Swaps in an antibody Fv against a Caudoviricetes coil-containing protein

The target is a coil-containing protein from unclassified Caudoviricetes, possibly a single domain of it: MIEWKSIKEHKPTDFVRVEEWTYEVDVIVFPKVEGSDDTRDAAYRVKTGEFIMTNSDGYDSYDNDVTEFITHFAILNTPKED

The starting Fv has a heavy chain (HC) and a light chain (LC), each numbered sequentially: VH: QVQLQQSGPGLVKPSGTLSLTCAVSGASIISIEGISWVRQSPGRGLEWIGGIYYRLRTYYSPSLKSRVTMSVDQPKNQFSLHLTSVTAADTAVYYCARLDDDKNYWGQGTLVTVSS VL: DIQLTQSPSSLSVSVGDRVTITCRASQAIKNLLAWYQQKPGKAPKLLLYAADKLYSGVPSRFSGSGSGTDFTLTISSLQPEDFATYYCQHDDYKSFFGGGTKVEIK

This is the structural model for those sequences.
């Protein structure tokens, strides 16, 4: 069972140990962001409070701030699923 | 503490490749995030070239990305820059730096001259 | 991509003067702006981050303000060691710098 947390009440850093070098926290987001059919995977940028989805072509990367399109996140600490 | 030590040739021929290395001490290269290359032409401002972030994702300056490659050598704990097809306009002091507001570190700088 | 425009490009000032430098972002960047000081032959030093927060060891005569697109660095009473070039920087994955402001002795 996924325990969803409201972004208005919580932040991902409330639920994980933030190490000295921590830049991002891996999260899943709700609802599914339109145009991102393949994943709910996102990252929480510790310094800005933004939820981002990153695209990479294997060389360069770009990020989209999806914070305004979501209401909840979860930190999925589970074994591999297949 | 973390230190960034740069190495590489200070003289490069036109059309050649500029190659610089940044050795990281005091932390593992795989655990340090947000490390970049920045350059400064003589008497001019700072220009961000590119950086490596979480999970070794790479980001490049749009104006330079067609000529720039960055790489990590984990066994040697090193971060490298390669800039191809150089001209006199690429003559600059090159820095590796961690630009994060919490832990801000700069290498000593390497003057690279492109002689025509 | 974000472009940062600093004003002025240079200042001629005296010790004890109040110095104000501005940085304008081409798009809103929240408070994701840092200020650096650089002296000749040296790497830049971080002064301020998150628009208004002092980096460790930076004297309190340095202060910052702003959010969105318009940001200001202020030196309340210039000291001899403050003659330098100052840069703003967008603190993001693509870390673009402003053009710099040279603060020189009058």
């Amino acid at each position: 069972m996924i325990e969803w947390k409201s972004i208005k009440e919580h932040k991902p850093t409330d639920f994980v140990r933030v190490e000295e070098w921590t830049y991002e926290v891996d999260v899943i987001v709700f609802p599914k962001v339109e145009g991102s059919d393949d994943t709910r995977d996102a990252a929480y940028r510790v310094k800005t409070g933004e939820f981002i989805m990153t695209n990479s072509d294997g060389y360069d990367s770009y990020d989209n701030d999806v914070t305004e399109f979501i209401t909840h996140f979860a930190i999925l600490n589970t074994p591999k699923e297949d | 503490q973390v230190q960034l030590q740069q190495s590489g040739p200070g003289l490069v021929k036109p059309s050649g490749t500029l190659s610089l290395t940044c050795a990281v001490s005091g932390a593992s290269i795989i655990s340090i995030e947000g490390i970049s290359w920045v350059r400064q032409s003589p008497g001019r401002g700072l220009e961000w070239i590119g950086g490596i972030y979480y999970r070794l994702r790479t980001y490049y300056s749009p104006s330079l990305k067609s000529r720039v490659t960055m790489s990590v050598d984990q066994p040697k704990n090193q971060f490298s820059l390669h800039l191809t097809s150089v001209t006199a306009a690429d003559t600059a002091v090159y820095y590796c730096a961690r630009l994060d507001d919490d832990k801000n570190y700069w290498g000593q700088g390497t003057l690279v001259t492109v002689s025509s | 991509d974000i472009q940062l425009t600093q004003s002025p490009s240079s200042l001629s000032v005296s010790v004890g003067d109040r110095v104000t430098i501005t940085c304008r972002a081409s798009q809103a960047i929240k408070n994701l702006l840092a200020w650096y000081q650089q002296k000749p032959g040296k790497a830049p030093k971080l002064l301020l981050y998150a628009a208004d927060k002092l980096y460790s060891g930076v004297p309190s005569r340095f202060s910052g303000s702003g959010s969105g697109t318009d940001f200001t660095l202020t030196i309340s009473s210039l000291q001899p060691e403050d003659f330098a070039t100052y840069y703003c920087q967008h603190d993001d994955y693509k870390s673009f710098f402003g053009g710099g402001t040279k603060v020189e002795i009058k």

All structures and binding effects described here are computed predictions, and none has been measured.

Round 1. HC p.Tyr53Asn ranks better than the starting design and becomes the baseline. Neither side chain at this CDR-H2 position holds a steady contact with the target, so the effect is probably indirect. HC Tyr54 gains a hydrogen bond and HC Arg55 a salt bridge, both with target Glu24. HC Ser31 now bonds to target Tyr23 through its backbone, while HC Glu33 loses its bond to that residue and HC Val2 and Ile32 leave target Trp21. The smaller side chain may let the neighboring loops settle differently.

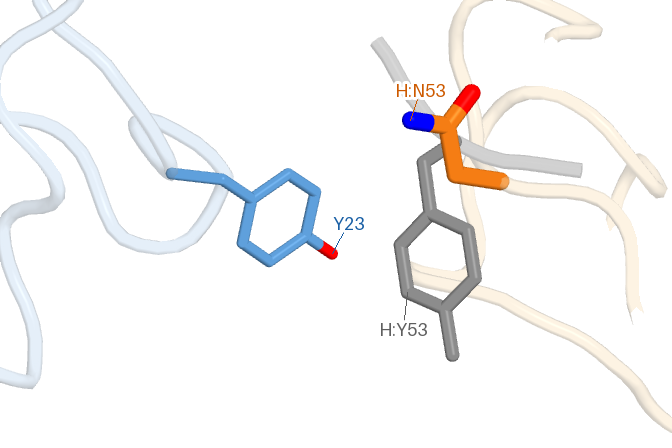
HC p.Tyr53Asn near target Tyr23, with the old side chain in gray, the new one in orange and the target in blue. The close-ups each come from a single predicted structure, whose polar contacts are dashed; the text counts only contacts that most of the models share.

Round 2. HC p.Tyr54Ser is disfavored by the calculation, and the baseline stays. The CDR-H2 tyrosine lies against target Tyr23 and Glu24 and hydrogen-bonds to the latter, whereas serine makes no lasting contact. The pose shifts, and new contacts with target Trp21, Tyr23 and Lys47 do not make up the loss. Serine keeps a hydroxyl but presumably lacks the reach and packing surface of the ring.

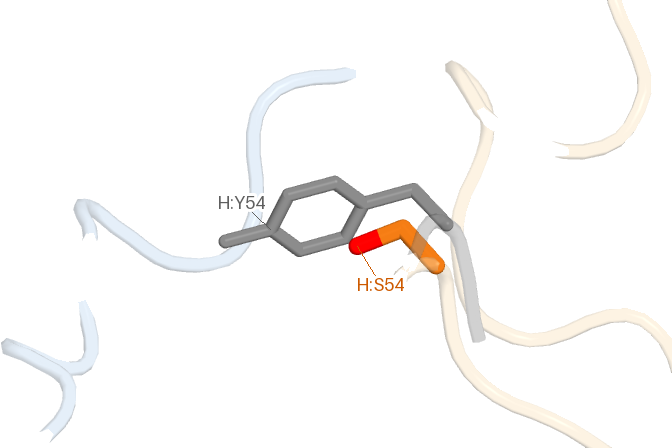
HC p.Tyr54Ser, with the old binder laid onto the new pose and no target residue close enough to draw.

Round 3. HC p.Tyr59Arg ranks far worse and is dropped. In the baseline, this CDR-H2 tyrosine rests on target Ser61 and Asp63 and hydrogen-bonds to Asp63. Arginine could in principle pair with that aspartate, but the variant yields no reliable pose, so its contacts cannot be read. A complementary charge appears to be a poor substitute for the ring here.

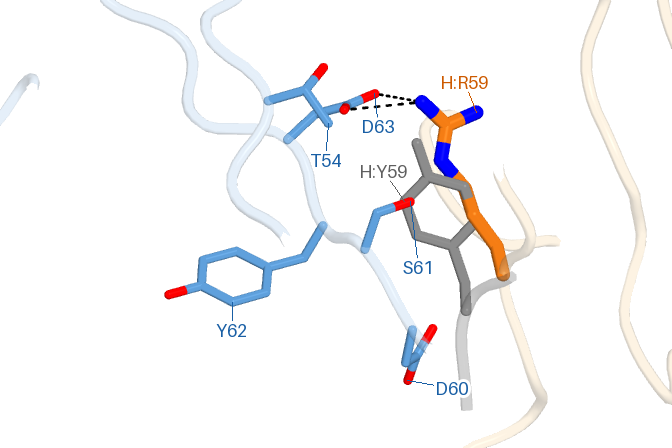
HC p.Tyr59Arg with target Thr54, Asp60, Ser61, Tyr62 and Asp63.

Round 4. HC p.Asp100Leu is superior by the score and is carried forward. This CDR-H3 position gives up a salt bridge with target Lys47 and instead packs against target Tyr23. The pose moves: HC Ile32 returns to target Trp21, and HC Glu33 reaches target Thr22 and the backbone of Glu24. HC Ser31 and Tyr54 lose their contacts with Tyr23, and Tyr54 also loses its bond to Glu24. A nonpolar side chain against the target's aromatic ring is plausibly worth more than the old charge pair, especially with HC Asp101 available to serve Lys47.

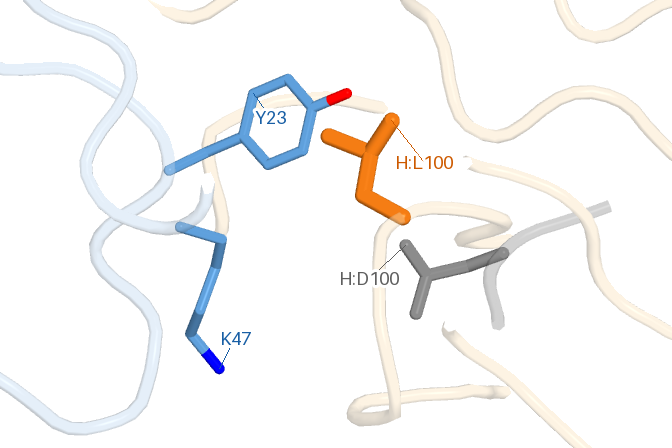
HC p.Asp100Leu with target Tyr23 and Lys47.

Round 5. With HC p.Tyr59Asn, the design is far inferior by the score, and the baseline is unchanged. As with arginine, no trustworthy pose emerges. Asparagine can donate a hydrogen bond, but it is short and offers little surface to lay over target Ser61 and Asp63. Polarity alone does not seem to replace what tyrosine supplies.

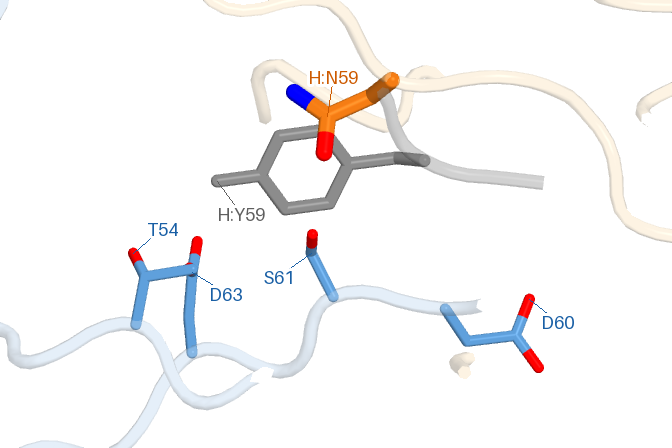
HC p.Tyr59Asn with target Thr54, Asp60, Ser61 and Asp63.

Round 6. HC p.Ile32Leu ranks about level with the baseline and is not kept. The CDR-H1 isoleucine touches target Trp21, while leucine has no steady contact. Elsewhere, HC Tyr54 recovers its hydrogen bond to target Glu24. Either these changes offset each other or neither carries much weight.

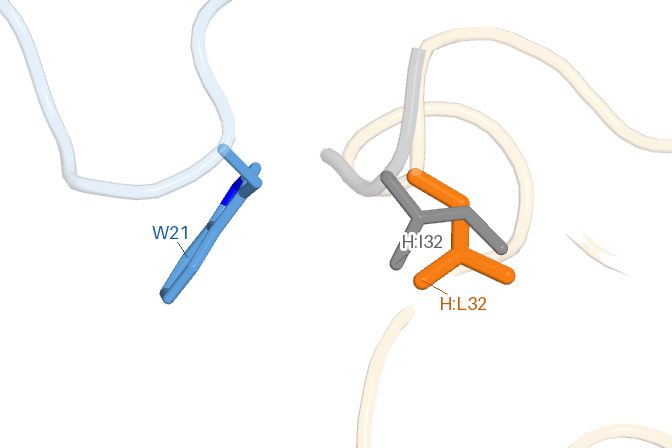
HC p.Ile32Leu with target Trp21.

Round 7. The calculation favors HC p.Glu33Asn, which joins the baseline. The CDR-H1 glutamate packs against target Thr22 and Tyr23 and hydrogen-bonds to the backbone of Tyr23 and Glu24. Asparagine only grazes Tyr23, and HC Arg98 also loses its bond to the backbone of target Trp21. The contacts therefore do not explain the gain. One possibility is that removing a negative charge helps beside this acidic stretch of the target.

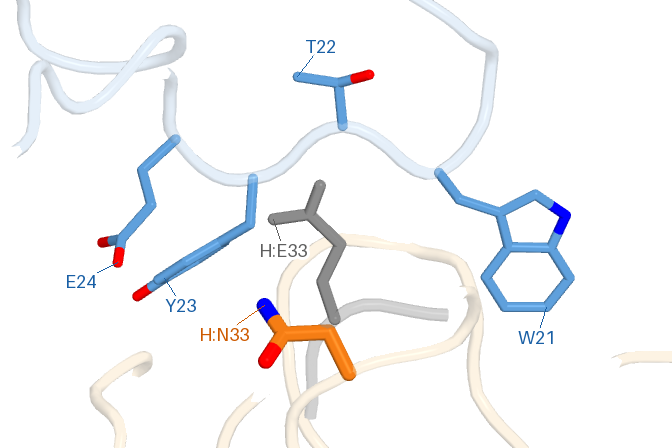
HC p.Glu33Asn with target Trp21, Thr22, Tyr23 and Glu24.

Round 8. HC p.Lys103Arg makes no clear difference to the ranking, so lysine stays. Both side chains at this CDR-H3 position lie along target Glu20 and Trp21, but only lysine forms a salt bridge with Glu20. The shared packing may matter more than that particular bridge.

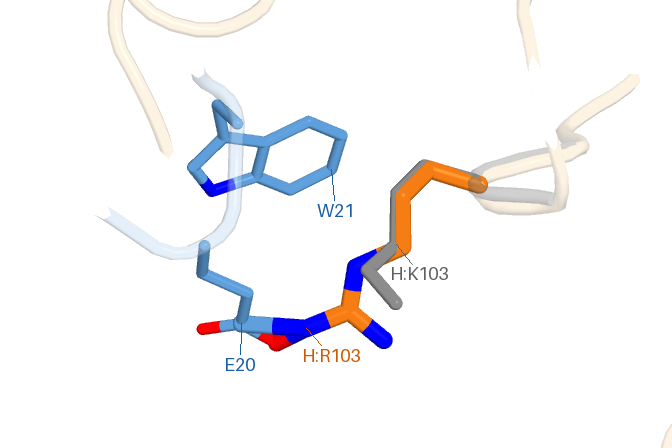
HC p.Lys103Arg with target Glu20 and Trp21.

Round 9. HC p.Tyr59Trp ranks worse and is set aside. Tryptophan still covers target Ser61 and Asp63 and extends to Thr54, but the hydrogen bond to Asp63 is gone. LC Tyr93 gains packing on target Arg45, while LC Asp91 loses a hydrogen bond to target Tyr23 and LC Lys94 its salt bridge with target Asp60. The penalty is milder than with arginine or asparagine. Together, the variants suggest that an aromatic ring sustains the pose and that tyrosine's size and hydroxyl fit the site best.

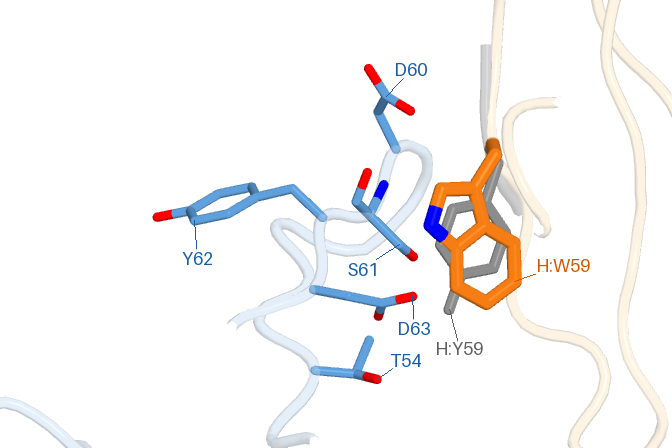
HC p.Tyr59Trp with target Thr54, Asp60, Ser61, Tyr62 and Asp63.

Round 10. HC p.Asn33Ser + HC p.Arg57Phe + LC p.Lys94Arg ranks better, and all three swaps enter the baseline. HC Ser33 has no steady contact, where asparagine had only a marginal one. In CDR-H2, Phe57 gives up arginine's hydrogen bond to target Thr54 but packs on both Thr54 and Ser56. In CDR-L3, Arg94 keeps the salt bridge with target Asp60, adds hydrogen bonds to Tyr62 and the backbone of Ser61, and lies against Tyr62, as suits a broad guanidinium group.

Elsewhere, HC Asp102 pairs with target Lys47 and LC Lys30 with target Asp65, and HC Arg98 regains its bond to the Trp21 backbone. Some packing on target Trp21 and Thr48 is lost. Phe57 and Arg94 both offer plausible reasons for the gain, but no variant isolates any of the swaps.

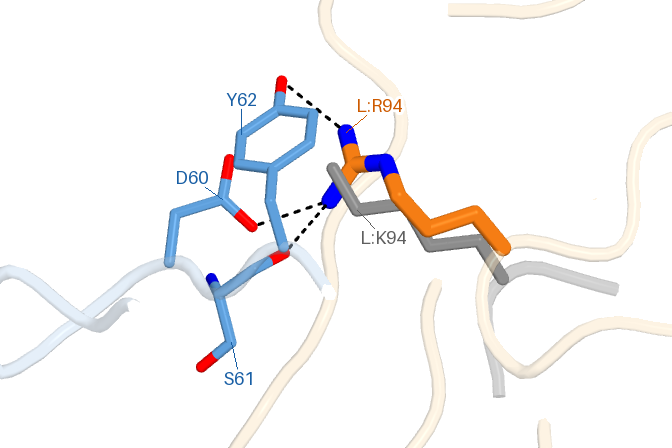
LC p.Lys94Arg with target Asp60, Ser61 and Tyr62.

Round 11. HC p.Ile32Met is neither favored nor disfavored, and isoleucine is retained. Methionine packs against target Trp21 as isoleucine does, with no other change in contacts. The position seems to accept nonpolar side chains of different shapes.

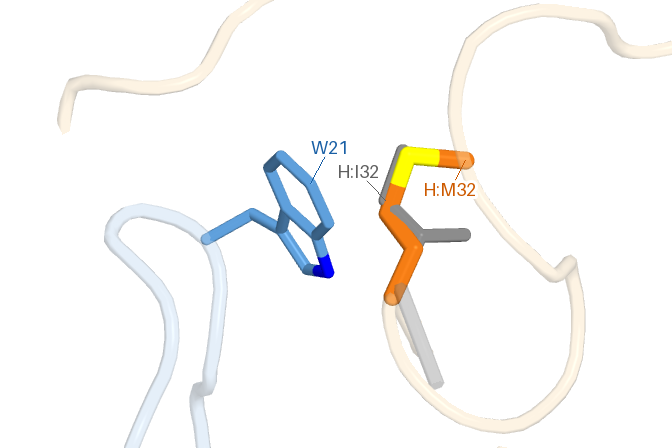
HC p.Ile32Met with target Trp21.

Round 12. LC p.Lys30Arg + LC p.Tyr93Arg + LC p.Arg94Tyr is strongly disfavored, and none of the swaps is kept. In CDR-L1, Arg30 preserves the salt bridges with target Glu50 and Asp65 but comes close to the positive target Arg45. In CDR-L3, Arg93 trades tyrosine's packing on target Tyr23 and Glu24, and its hydrogen bond to Glu24, for salt bridges with Glu24 and Asp63. It too sits near Arg45. LC Tyr94 keeps the bond to the target Ser61 backbone but loses the contacts with Asp60 and Tyr62.

Added packing by HC Tyr54 and Tyr59 does not compensate. Positive charge crowding Arg45, lost aromatic packing and the missing Asp60 bridge could each contribute, and their shares cannot be separated.

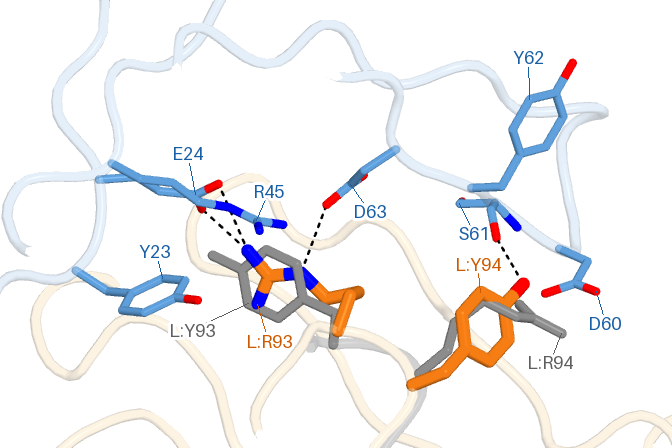
LC p.Tyr93Arg + LC p.Arg94Tyr with target Tyr23, Glu24, Arg45, Asp60, Ser61, Tyr62 and Asp63.

Round 13. LC p.Asp92Glu leaves the ranking essentially where it is, and the baseline holds. Either acid at this CDR-L3 position forms a salt bridge with target Arg45 while lying near the like-charged target Asp63. The longer side chain neither relieves that closeness nor adds a contact.

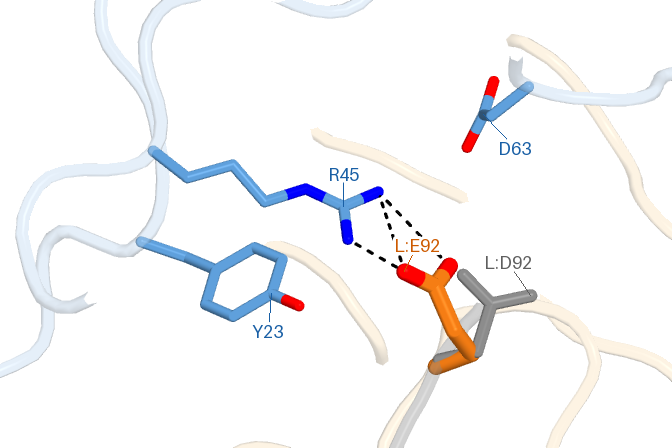
LC p.Asp92Glu with target Tyr23, Arg45 and Asp63.

Round 14. HC p.Asp101Ser + LC p.Lys30Arg + LC p.Asp91Ser ranks far worse and is discarded. No dependable pose is predicted, so only the old contacts can be examined. HC Asp101 in CDR-H3 packs and forms a salt bridge with target Lys47, LC Lys30 pairs with target Glu50 and Asp65, and LC Asp91 just brushes target Tyr23. Removing the acid that faces Lys47 is a reasonable suspect. However, LC Arg30 also appears in the large drop of round 12, and the cause remains unresolved.

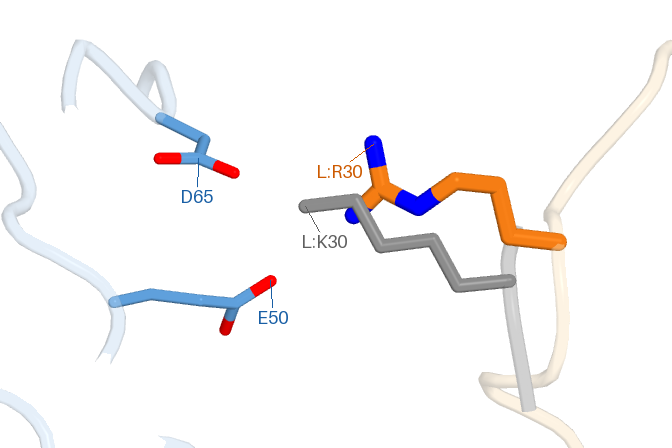
LC p.Lys30Arg with target Glu50 and Asp65, the variant laid onto the earlier design's pose.

Round 15. LC p.Asp91Asn is on a par with the baseline by the score and is not adopted. Both side chains at this CDR-L3 position make only slight contact with target Tyr23. HC Tyr54 picks up packing on target Ala43 and LC Asp1 a hydrogen bond to target Tyr62, with no evident benefit. The charge at LC position 91 appears dispensable, although this does not show that serine would be tolerated.

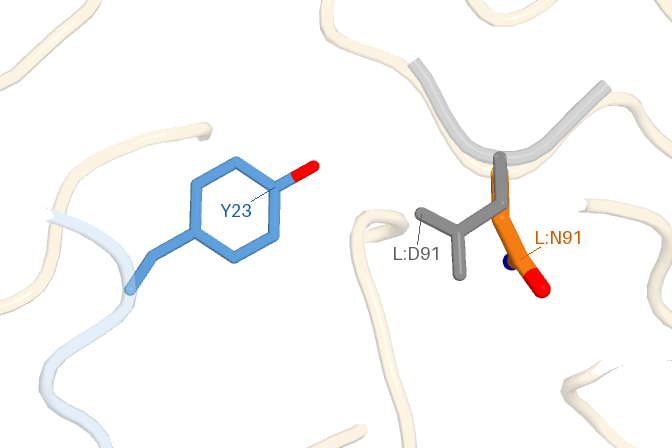
LC p.Asp91Asn with target Tyr23.

Round 16. HC p.Ile32Leu, tried on the current baseline, again ranks about the same, and isoleucine remains. This time leucine keeps the packing against target Trp21. Since the result is neutral with or without that contact, the exact fit here probably counts for little.

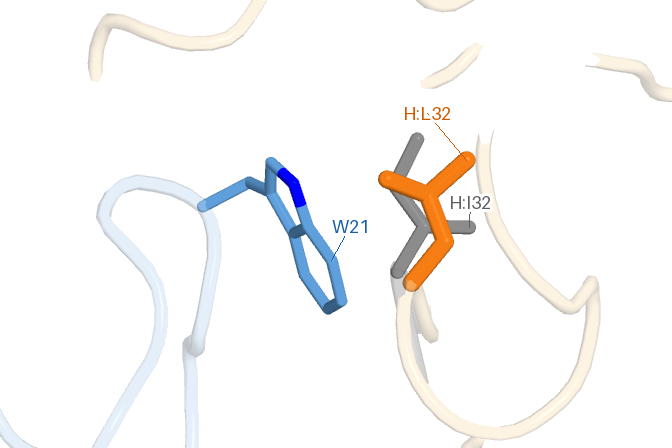
HC p.Ile32Leu with target Trp21.

The best design is the baseline set in round 10, which ranks far better than the start and has a confidently predicted interface. Relative to the start, it carries HC p.Glu33Ser + HC p.Tyr53Asn + HC p.Arg57Phe + HC p.Asp100Leu + LC p.Lys94Arg.

Its sequence is: VH: QVQLQQSGPGLVKPSGTLSLTCAVSGASIISISGISWVRQSPGRGLEWIGGINYRLFTYYSPSLKSRVTMSVDQPKNQFSLHLTSVTAADTAVYYCARLLDDKNYWGQGTLVTVSS VL: DIQLTQSPSSLSVSVGDRVTITCRASQAIKNLLAWYQQKPGKAPKLLLYAADKLYSGVPSRFSGSGSGTDFTLTISSLQPEDFATYYCQHDDYRSFFGGGTKVEIK

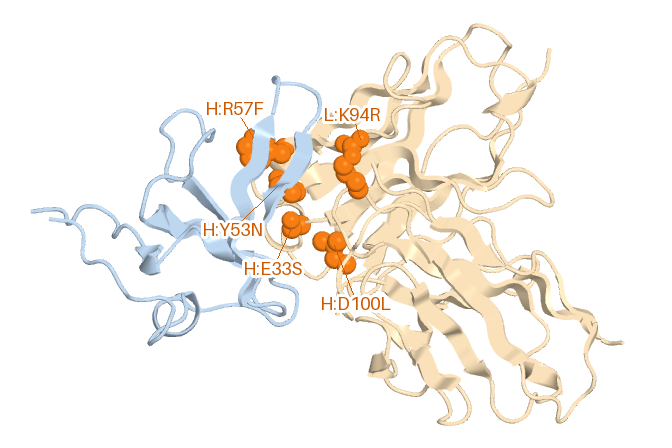
The whole final complex, with the target in pale blue, the binder in pale orange and the side chains that differ from the start as orange spheres.

For this target, the predictions favor an interface anchored by CDR-H2 tyrosines. The clearest preference is for HC Tyr59, with its ring over target Ser61 and Asp63 and its hydroxyl bonded to Asp63. Around it, HC Thr58, Tyr60 and Lys65 hold target residues 59 to 61, largely through backbone hydrogen bonds, though these positions are untested. HC Tyr54 supplies a ring against target Glu24 and Asp26. The calculation also prefers a nonpolar leucine at HC 100 against target Tyr23, and smaller, uncharged side chains at HC 33 and 53. HC Phe57 on target Thr54 and Ser56, and LC Arg94 at target Asp60 and Tyr62, are supported only as part of a combined swap.

The best model also matches the target's charges locally: HC Asp101 and Asp102 face Lys47, an acid at LC 92 faces Arg45, and LC Lys30 faces Glu50 and Asp65. The similar side chains tried at HC 32, HC 103, LC 91 and LC 92 change little. The predictions argue against replacing HC Tyr59 or shrinking HC Tyr54. Less certainly, because the swaps come in groups, they argue against placing arginines near target Arg45, giving up LC Tyr93 or Arg94, and removing the acid at HC 101.